Single-residue variants of a minibinder against a C-deglycosylation enzyme beta subunit

The starting design was a 63-residue minibinder whose two helices lay mainly across loops of its target, the beta subunit of a C-deglycosylation enzyme from Burkholderiaceae. All structures were modelled, and every outcome below reflects a prediction about the interface rather than a measurement of affinity.

Target sequence (possibly one domain of the protein): MFDKYIICENSLRQHVENGETRRYSVGVRLPYYRALGLSMVEQIALTIDGEPVAREHMTLTVADGRFPVAELGSALDARWGFGEIARLEVDGTLPQTGGAHDVQIEQHLRISYLPFTLVGKDRKQLAVV

Starting design: GNNPYDASQAEFKQDVKENEEAILRELREEASKYLSPGEAEREVELAREFIQRYVDEVERAEQ

Predicted structure:
């Protein structure tokens, strides 16, 4: 339903600290029609250029705060809004390709009335902006 | 260059606006598998409110 809008186009950024690229980030949306508590986002799986990113290296920033992805289950008072673009930040460097990067994401959502986890998936080619 | 981040948001908002009734119809069908008719309609009305609020917020910011 909203899967093709998970990865925001032209949202891949590198962050330079002390002349070195230490982190990068991408804009992502919740693939659901309403707000969801962050503790109900059971998994965010990111793959860059075919390499899975370790969950411990990811941080999600929404309007309500900045949370390690590995600790979303304890973010009981924070929500991700419908249509809200969150920043998914990764500790690490992008491969130096000179071109676009293959960005693939899965989000696993616990929706209260569903007896199963809702899975949203997206994949895009993004150049660094 | 242009602000591509804003363009992505506008495209999402427009798609949601144009397909609102189809989205709500699909939600009603899915929710009805697991919820009573009253509960399913409540979910549909909540979704309508979130969609409308989101569309209004994006359009206001585009001005």
């Amino acid at each position: 339903m909203f899967d093709k809008y998970i990865i925001c186009e032209n949202s891949l950024r590198q962050h330079v600290e002390n002349g070195e690229t230490r982190r990068y980030s991408v804009g992502v949306r919740l693939p659901y029609y309403r707000a969801l508590g962050l503790s109900m986002v059971e998994q965010i799986a990111l793959t860059i250029d075919g390499e899975p990113v370790a969950r411990e290296h990811m941080t999600l920033t929404v309007a309500d705060g900045r949370f390690p992805v590995a600790e979303l289950g304890s973010a009981l008072d924070a929500r991700w809004g419908f249509g809200e673009i969150a920043r998914l930040e990764v500790d690490g460097t992008l491969p130096q390709t000179g071109g676009a990067h293959d960005v693939q994401i899965e989000q696993h959502l616990r929706i209260s009335y569903l007896p199963f986890t809702l899975v949203g998936k997206d994949r895009k080619q993004l150049a660094v902006v | 260059g242009n602000n591509p981040y804003d363009a992505s948001q506008a495209e999402f908002k427009q798609d949601v606006k144009e397909n609102e009734e189809a989205i709500l119809r699909e939600l009603r069908e899915e929710a009805s598998k697991y919820l009573s008719p009253g509960e399913a309609e409540r979910e549909v009305e909540l979704a309508r409110e979130f969609i409308q609020r989101y569309v209004d917020e994006v359009e206001r910011a585009e001005q």

In binder helix 1, Tyr5 rested against target Ser11 and Ile85, Phe12 sat among target Phe2, Tyr5, Arg29, Phe82 and Gly83, and Asp15 hydrogen-bonded to target Tyr5. Further along, binder Ala31, Tyr34 and Leu35 covered the target loop from Tyr113 to Phe116. Helix 2 ran past target Tyr33, Arg34 and Phe82, with binder Glu43 forming a salt bridge to that arginine. Each round introduced one binder mutation into the running best and was judged against it.

Round 1. The mutation p.Leu27Met, in helix 1, was computed to be unfavorable. Leu27 had rested against target Tyr33, but the methionine variant could not be placed reliably on the target, so no new contacts were available to explain the result. The starting design remained the running best.

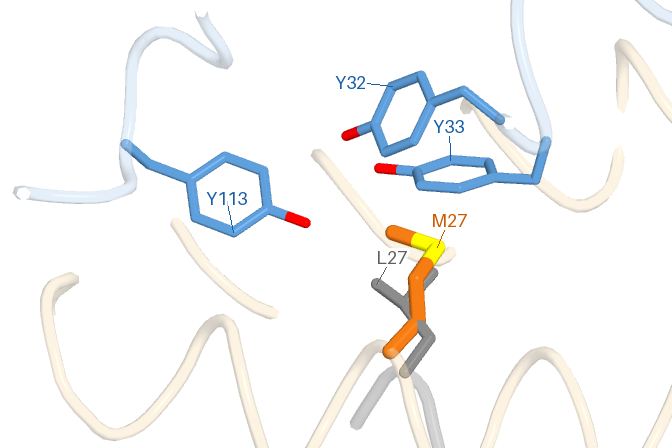
Close-up of p.Leu27Met, with the old side chain in gray, the new one in orange, and target Tyr32, Tyr33 and Tyr113 in blue. Only one of the repeated predictions is pictured each time, with dashes for its possible hydrogen bonds; some don't hold up in repeat predictions, and the text doesn't count them.

Round 2. With p.Phe50Ser, in helix 2, the modelled interface improved greatly. Phenylalanine had lain against target Arg34; serine kept that contact and added a hydrogen bond to the backbone of target Tyr33. A small side chain may let the helix settle against this loop more easily than an aromatic ring does. The variant became the running best.

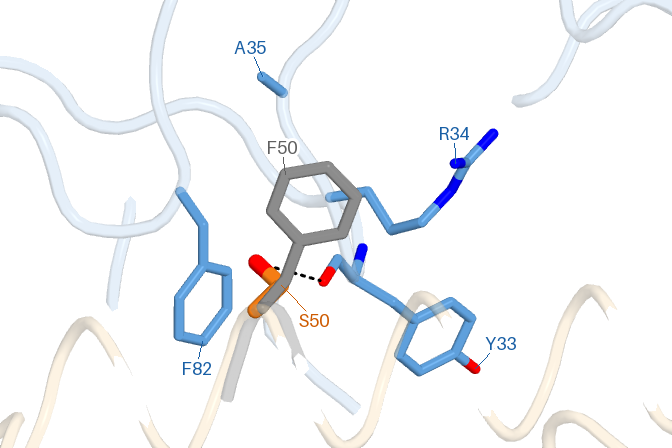
The p.Phe50Ser site with target Tyr33, Arg34, Ala35 and Phe82.

Round 3. Introducing p.Ser8Gly into helix 1 left predicted affinity about the same. Serine had hydrogen-bonded to target Arg29 through both its backbone and its side chain, and glycine retained only the backbone bond. The hydroxyl therefore seemed to contribute little. Ser8 was kept.

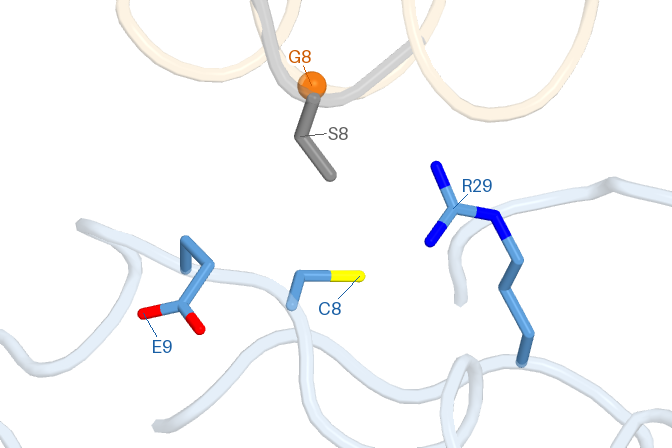
View of p.Ser8Gly beside target Cys8, Glu9 and Arg29.

Round 4. The helix 1 mutation p.Glu26Leu was computed to be neutral. Glutamate and leucine both leaned on target Met1, suggesting that the carbon portion of either side chain sufficed for this contact. The running best did not change.

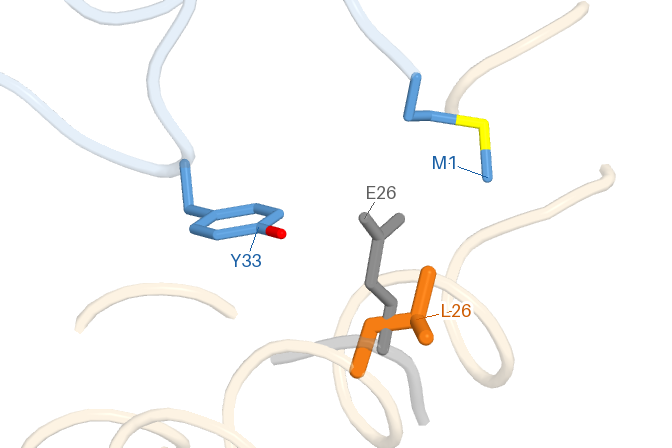
Target Met1 and Tyr33 shown with p.Glu26Leu.

Round 5. In helix 2, p.Ser50Met was expected to reduce affinity. Methionine lost serine's hydrogen bond to the target Tyr33 backbone and its contact with Arg34, and only grazed target Tyr33 and Phe82. Binder Ala31 also lost contact with target Tyr113, so the longer side chain may have disturbed how the binder was seated. Ser50 stayed.

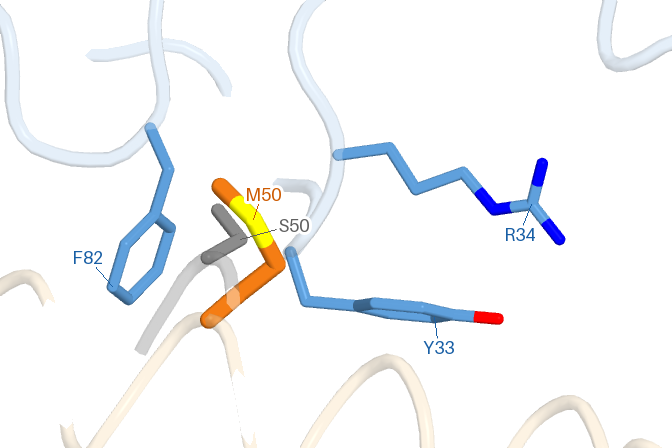
Close-up of p.Ser50Met with target Tyr33, Arg34 and Phe82.

Round 6. After p.Tyr34Phe, at the end of helix 1, the modelled interface was rated much as before. Tyrosine had contacted target Tyr113, Leu114, Pro115 and Phe116, and phenylalanine kept all but Tyr113. The ring, more than its hydroxyl, probably supplied the useful packing on this hydrophobic loop. The mutation was not carried forward.

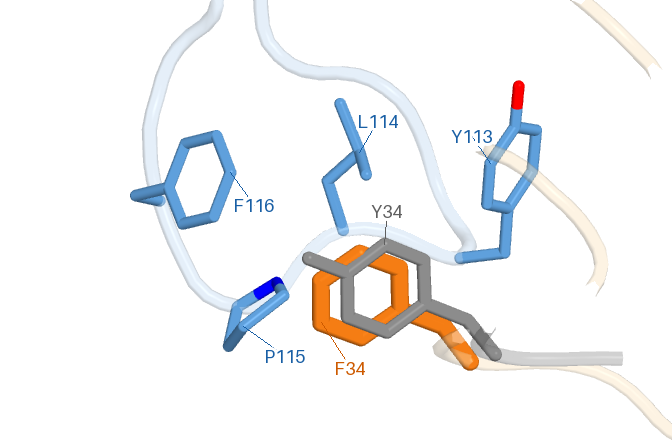
The p.Tyr34Phe site with target Tyr113, Leu114, Pro115 and Phe116.

Round 7. In helix 1, p.Ser8Asp was expected to enhance affinity. Where serine had hydrogen-bonded to target Arg29, aspartate formed a salt bridge with it, packed against target Cys8 and Glu9, and hydrogen-bonded to the Glu9 backbone. A short carboxylate appeared well suited to engaging the positive arginine and the nearby main chain together. Asp8 joined Ser50 in the running best.

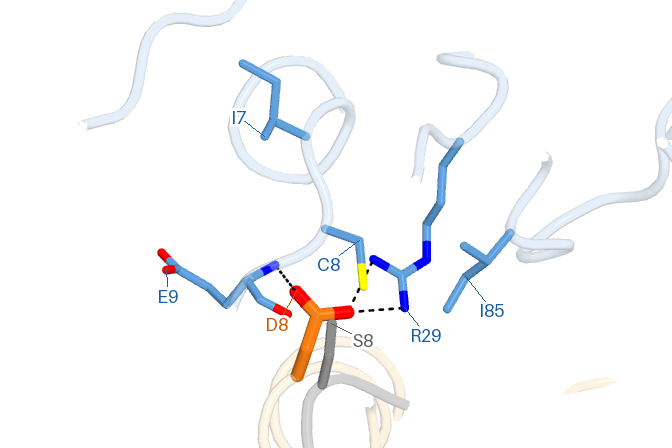
View of p.Ser8Asp among target Ile7, Cys8, Glu9, Arg29 and Ile85.

Round 8. The mutation p.Ile23Leu, in helix 1, made no appreciable difference to predicted affinity. Leucine preserved isoleucine's contacts with target Met1 and Phe2 but not Tyr33, while binder Val16 gained a contact with target Met1. These shifts in hydrophobic packing may have offset each other, and Ile23 was retained.

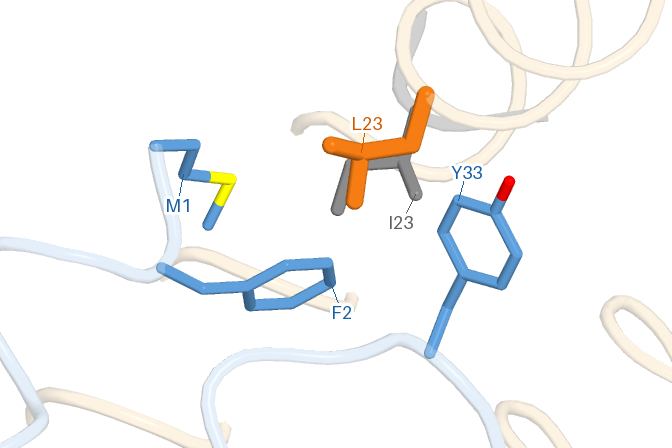
Target Met1, Phe2 and Tyr33 shown with p.Ile23Leu.

Round 9. Near the start of helix 1, p.Tyr5Glu was computed to be favorable. In the running best, the tyrosine had touched target Cys8, Ser11 and Ile85 and hydrogen-bonded to Arg87. Glutamate gave up the Ile85 contact but formed salt bridges with target Arg13 and Arg87, both in strands, and the backbone of binder Pro4 gained a hydrogen bond to target Asn10. Charge pairing evidently suited this basic patch better than an aromatic ring, although the new backbone bond may also have helped. Glu5 was carried forward with Asp8 and Ser50.

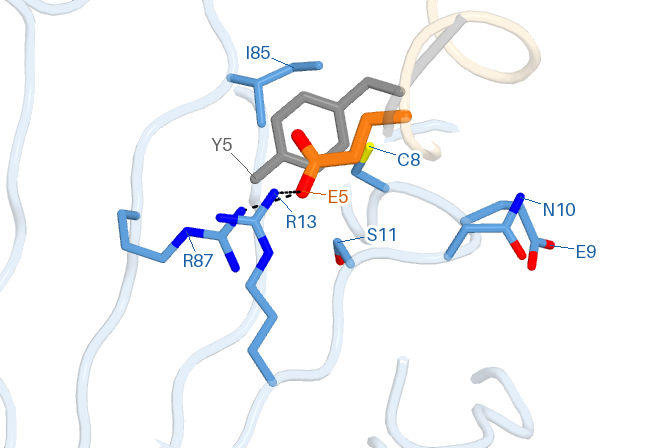
Close-up of p.Tyr5Glu with target residues including Cys8, Asn10, Ser11, Arg13, Ile85 and Arg87.

Round 10. With p.Ile51Asp, in helix 2, the modelled interface deteriorated sharply. Isoleucine had packed against target Phe82, which aspartate scarcely reached. The likely cost was the exchange of hydrophobic packing for a charge beside a nonpolar ring, and a new hydrogen bond from binder Gln9 to target Arg29 did not compensate. Ile51 remained.

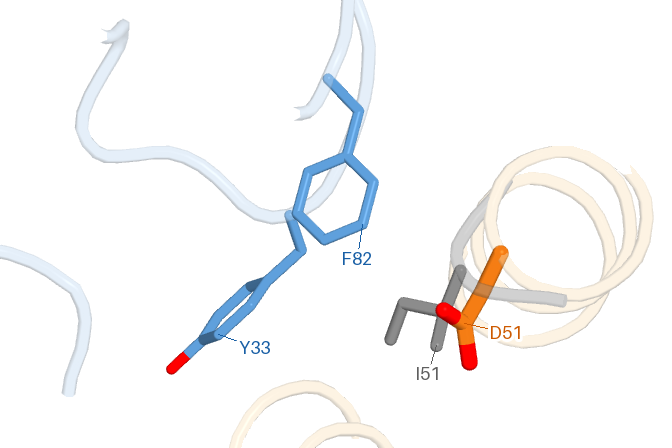
The p.Ile51Asp site with target Tyr33 and Phe82.

Round 11. The helix 1 mutation p.Gln9Arg was expected to leave affinity essentially unchanged. Glutamine and arginine each only brushed target Arg29 and Ile85, so the added charge was probably too peripheral to matter. The running best kept Gln9.

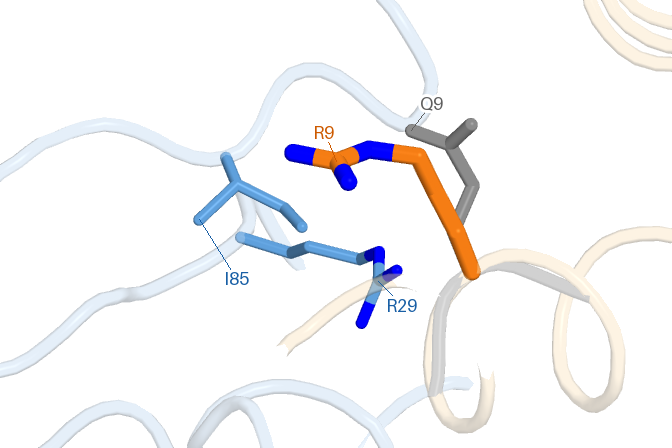
View of p.Gln9Arg beside target Arg29 and Ile85.

Round 12. Introducing p.Ser50Trp into helix 2 was computed to be unfavorable. Serine, which in the current model simply lay against target Arg34, gave way to a ring system touching target Arg34, Ala35 and Phe82. Wider contact thus brought no benefit. Phenylalanine, methionine and tryptophan all fared worse than serine, consistent with limited room here, and Ser50 was retained.

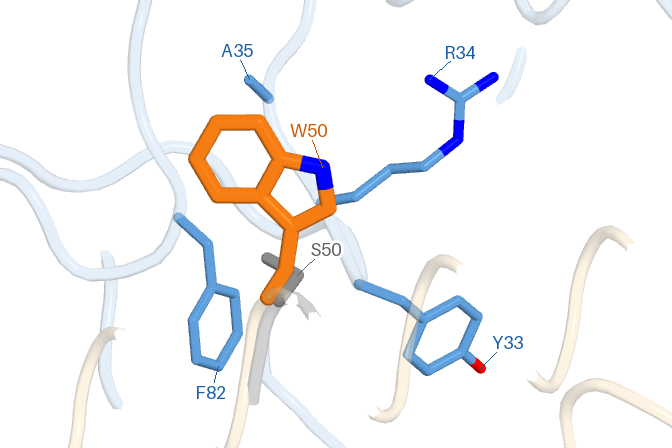
Target Tyr33, Arg34, Ala35 and Phe82 shown with p.Ser50Trp.

Round 13. In helix 1, p.Asp8Trp was expected to reduce affinity substantially. Tryptophan still touched target Cys8 and Glu9, but made neither the salt bridge to Arg29 nor the hydrogen bond to the Glu9 backbone. Binder Pro4 also lost its bond to target Asn10, and binder Glu5 its contact with target Cys8, suggesting that aspartate helped hold the binder's amino-terminal end in place. The variant was set aside.

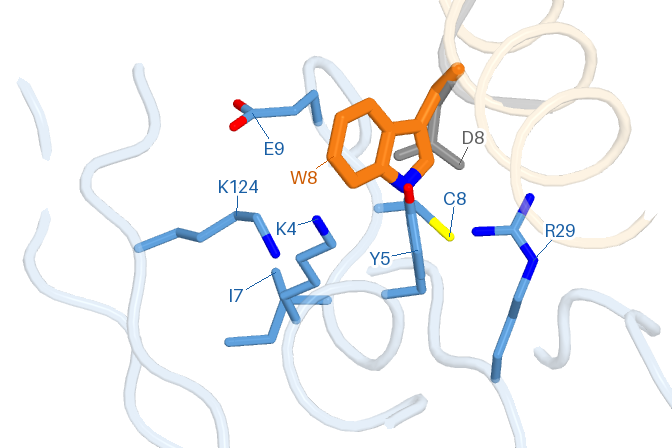
Close-up of p.Asp8Trp with target residues including Ile7, Cys8, Glu9 and Arg29.

Round 14. After p.Leu46Trp, in helix 2, the modelled interface neither improved nor deteriorated appreciably. Both side chains lay against target Arg34, and the larger ring found no additional partner. The position seemed to tolerate bulk without profiting from it, and Leu46 stayed.

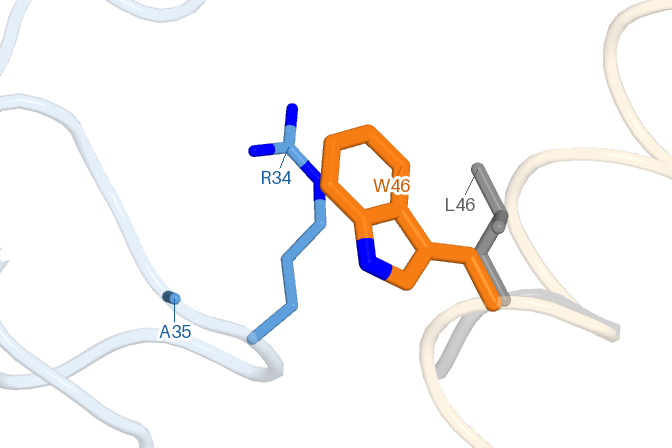
The p.Leu46Trp site with target Arg34 and Ala35.

Round 15. The mutation p.Glu11Leu, in helix 1, was computed to be neutral. Glutamate had only skimmed target Tyr5, and leucine made no consistent contact with the target, although binder Glu26 was again seen against target Met1. Position 11 appeared marginal to the interface, and the running best was unchanged.

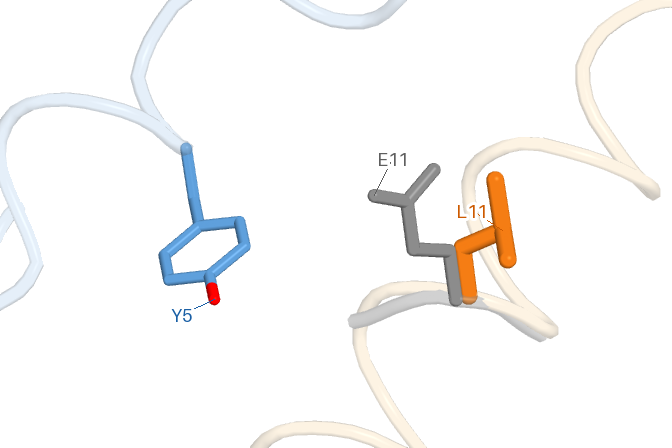
View of p.Glu11Leu with target Tyr5.

Round 16. With p.Asp8Lys, in helix 1, the modelled interface deteriorated severely. Of aspartate's interactions with target Cys8, Glu9 and Arg29, lysine retained only packing against Glu9. The links from binder Pro4 and Glu5 to target Asn10 and Cys8, respectively, also disappeared, while binder Ala47 gained contact with target Tyr33. As with tryptophan, losing the carboxylate was the probable cause, perhaps compounded here by repulsion from target Arg29. Asp8 was kept.

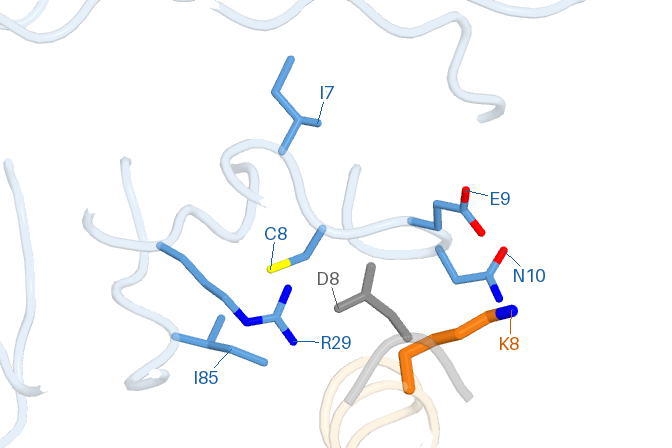
Target Ile7, Cys8, Glu9, Asn10, Arg29 and Ile85 shown with p.Asp8Lys.

The best design overall was that of round 9, carrying p.Tyr5Glu, p.Ser8Asp and p.Phe50Ser. Its interface was predicted with confidence and was computed to be far more favorable than that of the starting design.

Final design: GNNPEDADQAEFKQDVKENEEAILRELREEASKYLSPGEAEREVELARESIQRYVDEVERAEQ

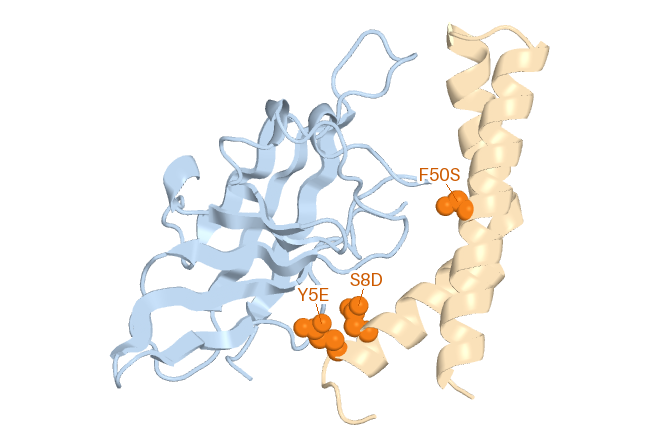
The whole final complex, with the target in pale blue, the binder in pale orange, and side chains that differ from the start as orange spheres.

Taken together, the predictions favored acidic side chains early in binder helix 1: glutamate at position 5, facing target Arg13 and Arg87, and aspartate at position 8, engaging target Arg29 and the Glu9 backbone. In helix 2 they favored a small serine at position 50, beside target Tyr33 and Arg34. Its hydrogen bond was absent from the final model, so size may have mattered more. Next to it, position 51 did much better with hydrophobic isoleucine against target Phe82.

The remaining modelled interface was largely nonpolar. Binder Phe12, Val16 and Tyr54 also met target Phe82, Ile23 and Leu27 met target Tyr33, and Ala31, Leu35 and an aromatic ring at position 34 covered the target Tyr113 loop. Binder Asp15 and Glu43 added salt bridges to target Lys4 and Arg34. Of these binder positions, only 23, 27 and 34 were varied, so the roles of the others rested on contacts alone.

The predictions disfavored tryptophan or lysine at binder position 8, large side chains at 50, aspartate at 51 and, for less clear reasons, methionine at 27. The substitutions tried at positions 9, 11, 23, 26, 34 and 46 were tolerated but offered no predicted gain.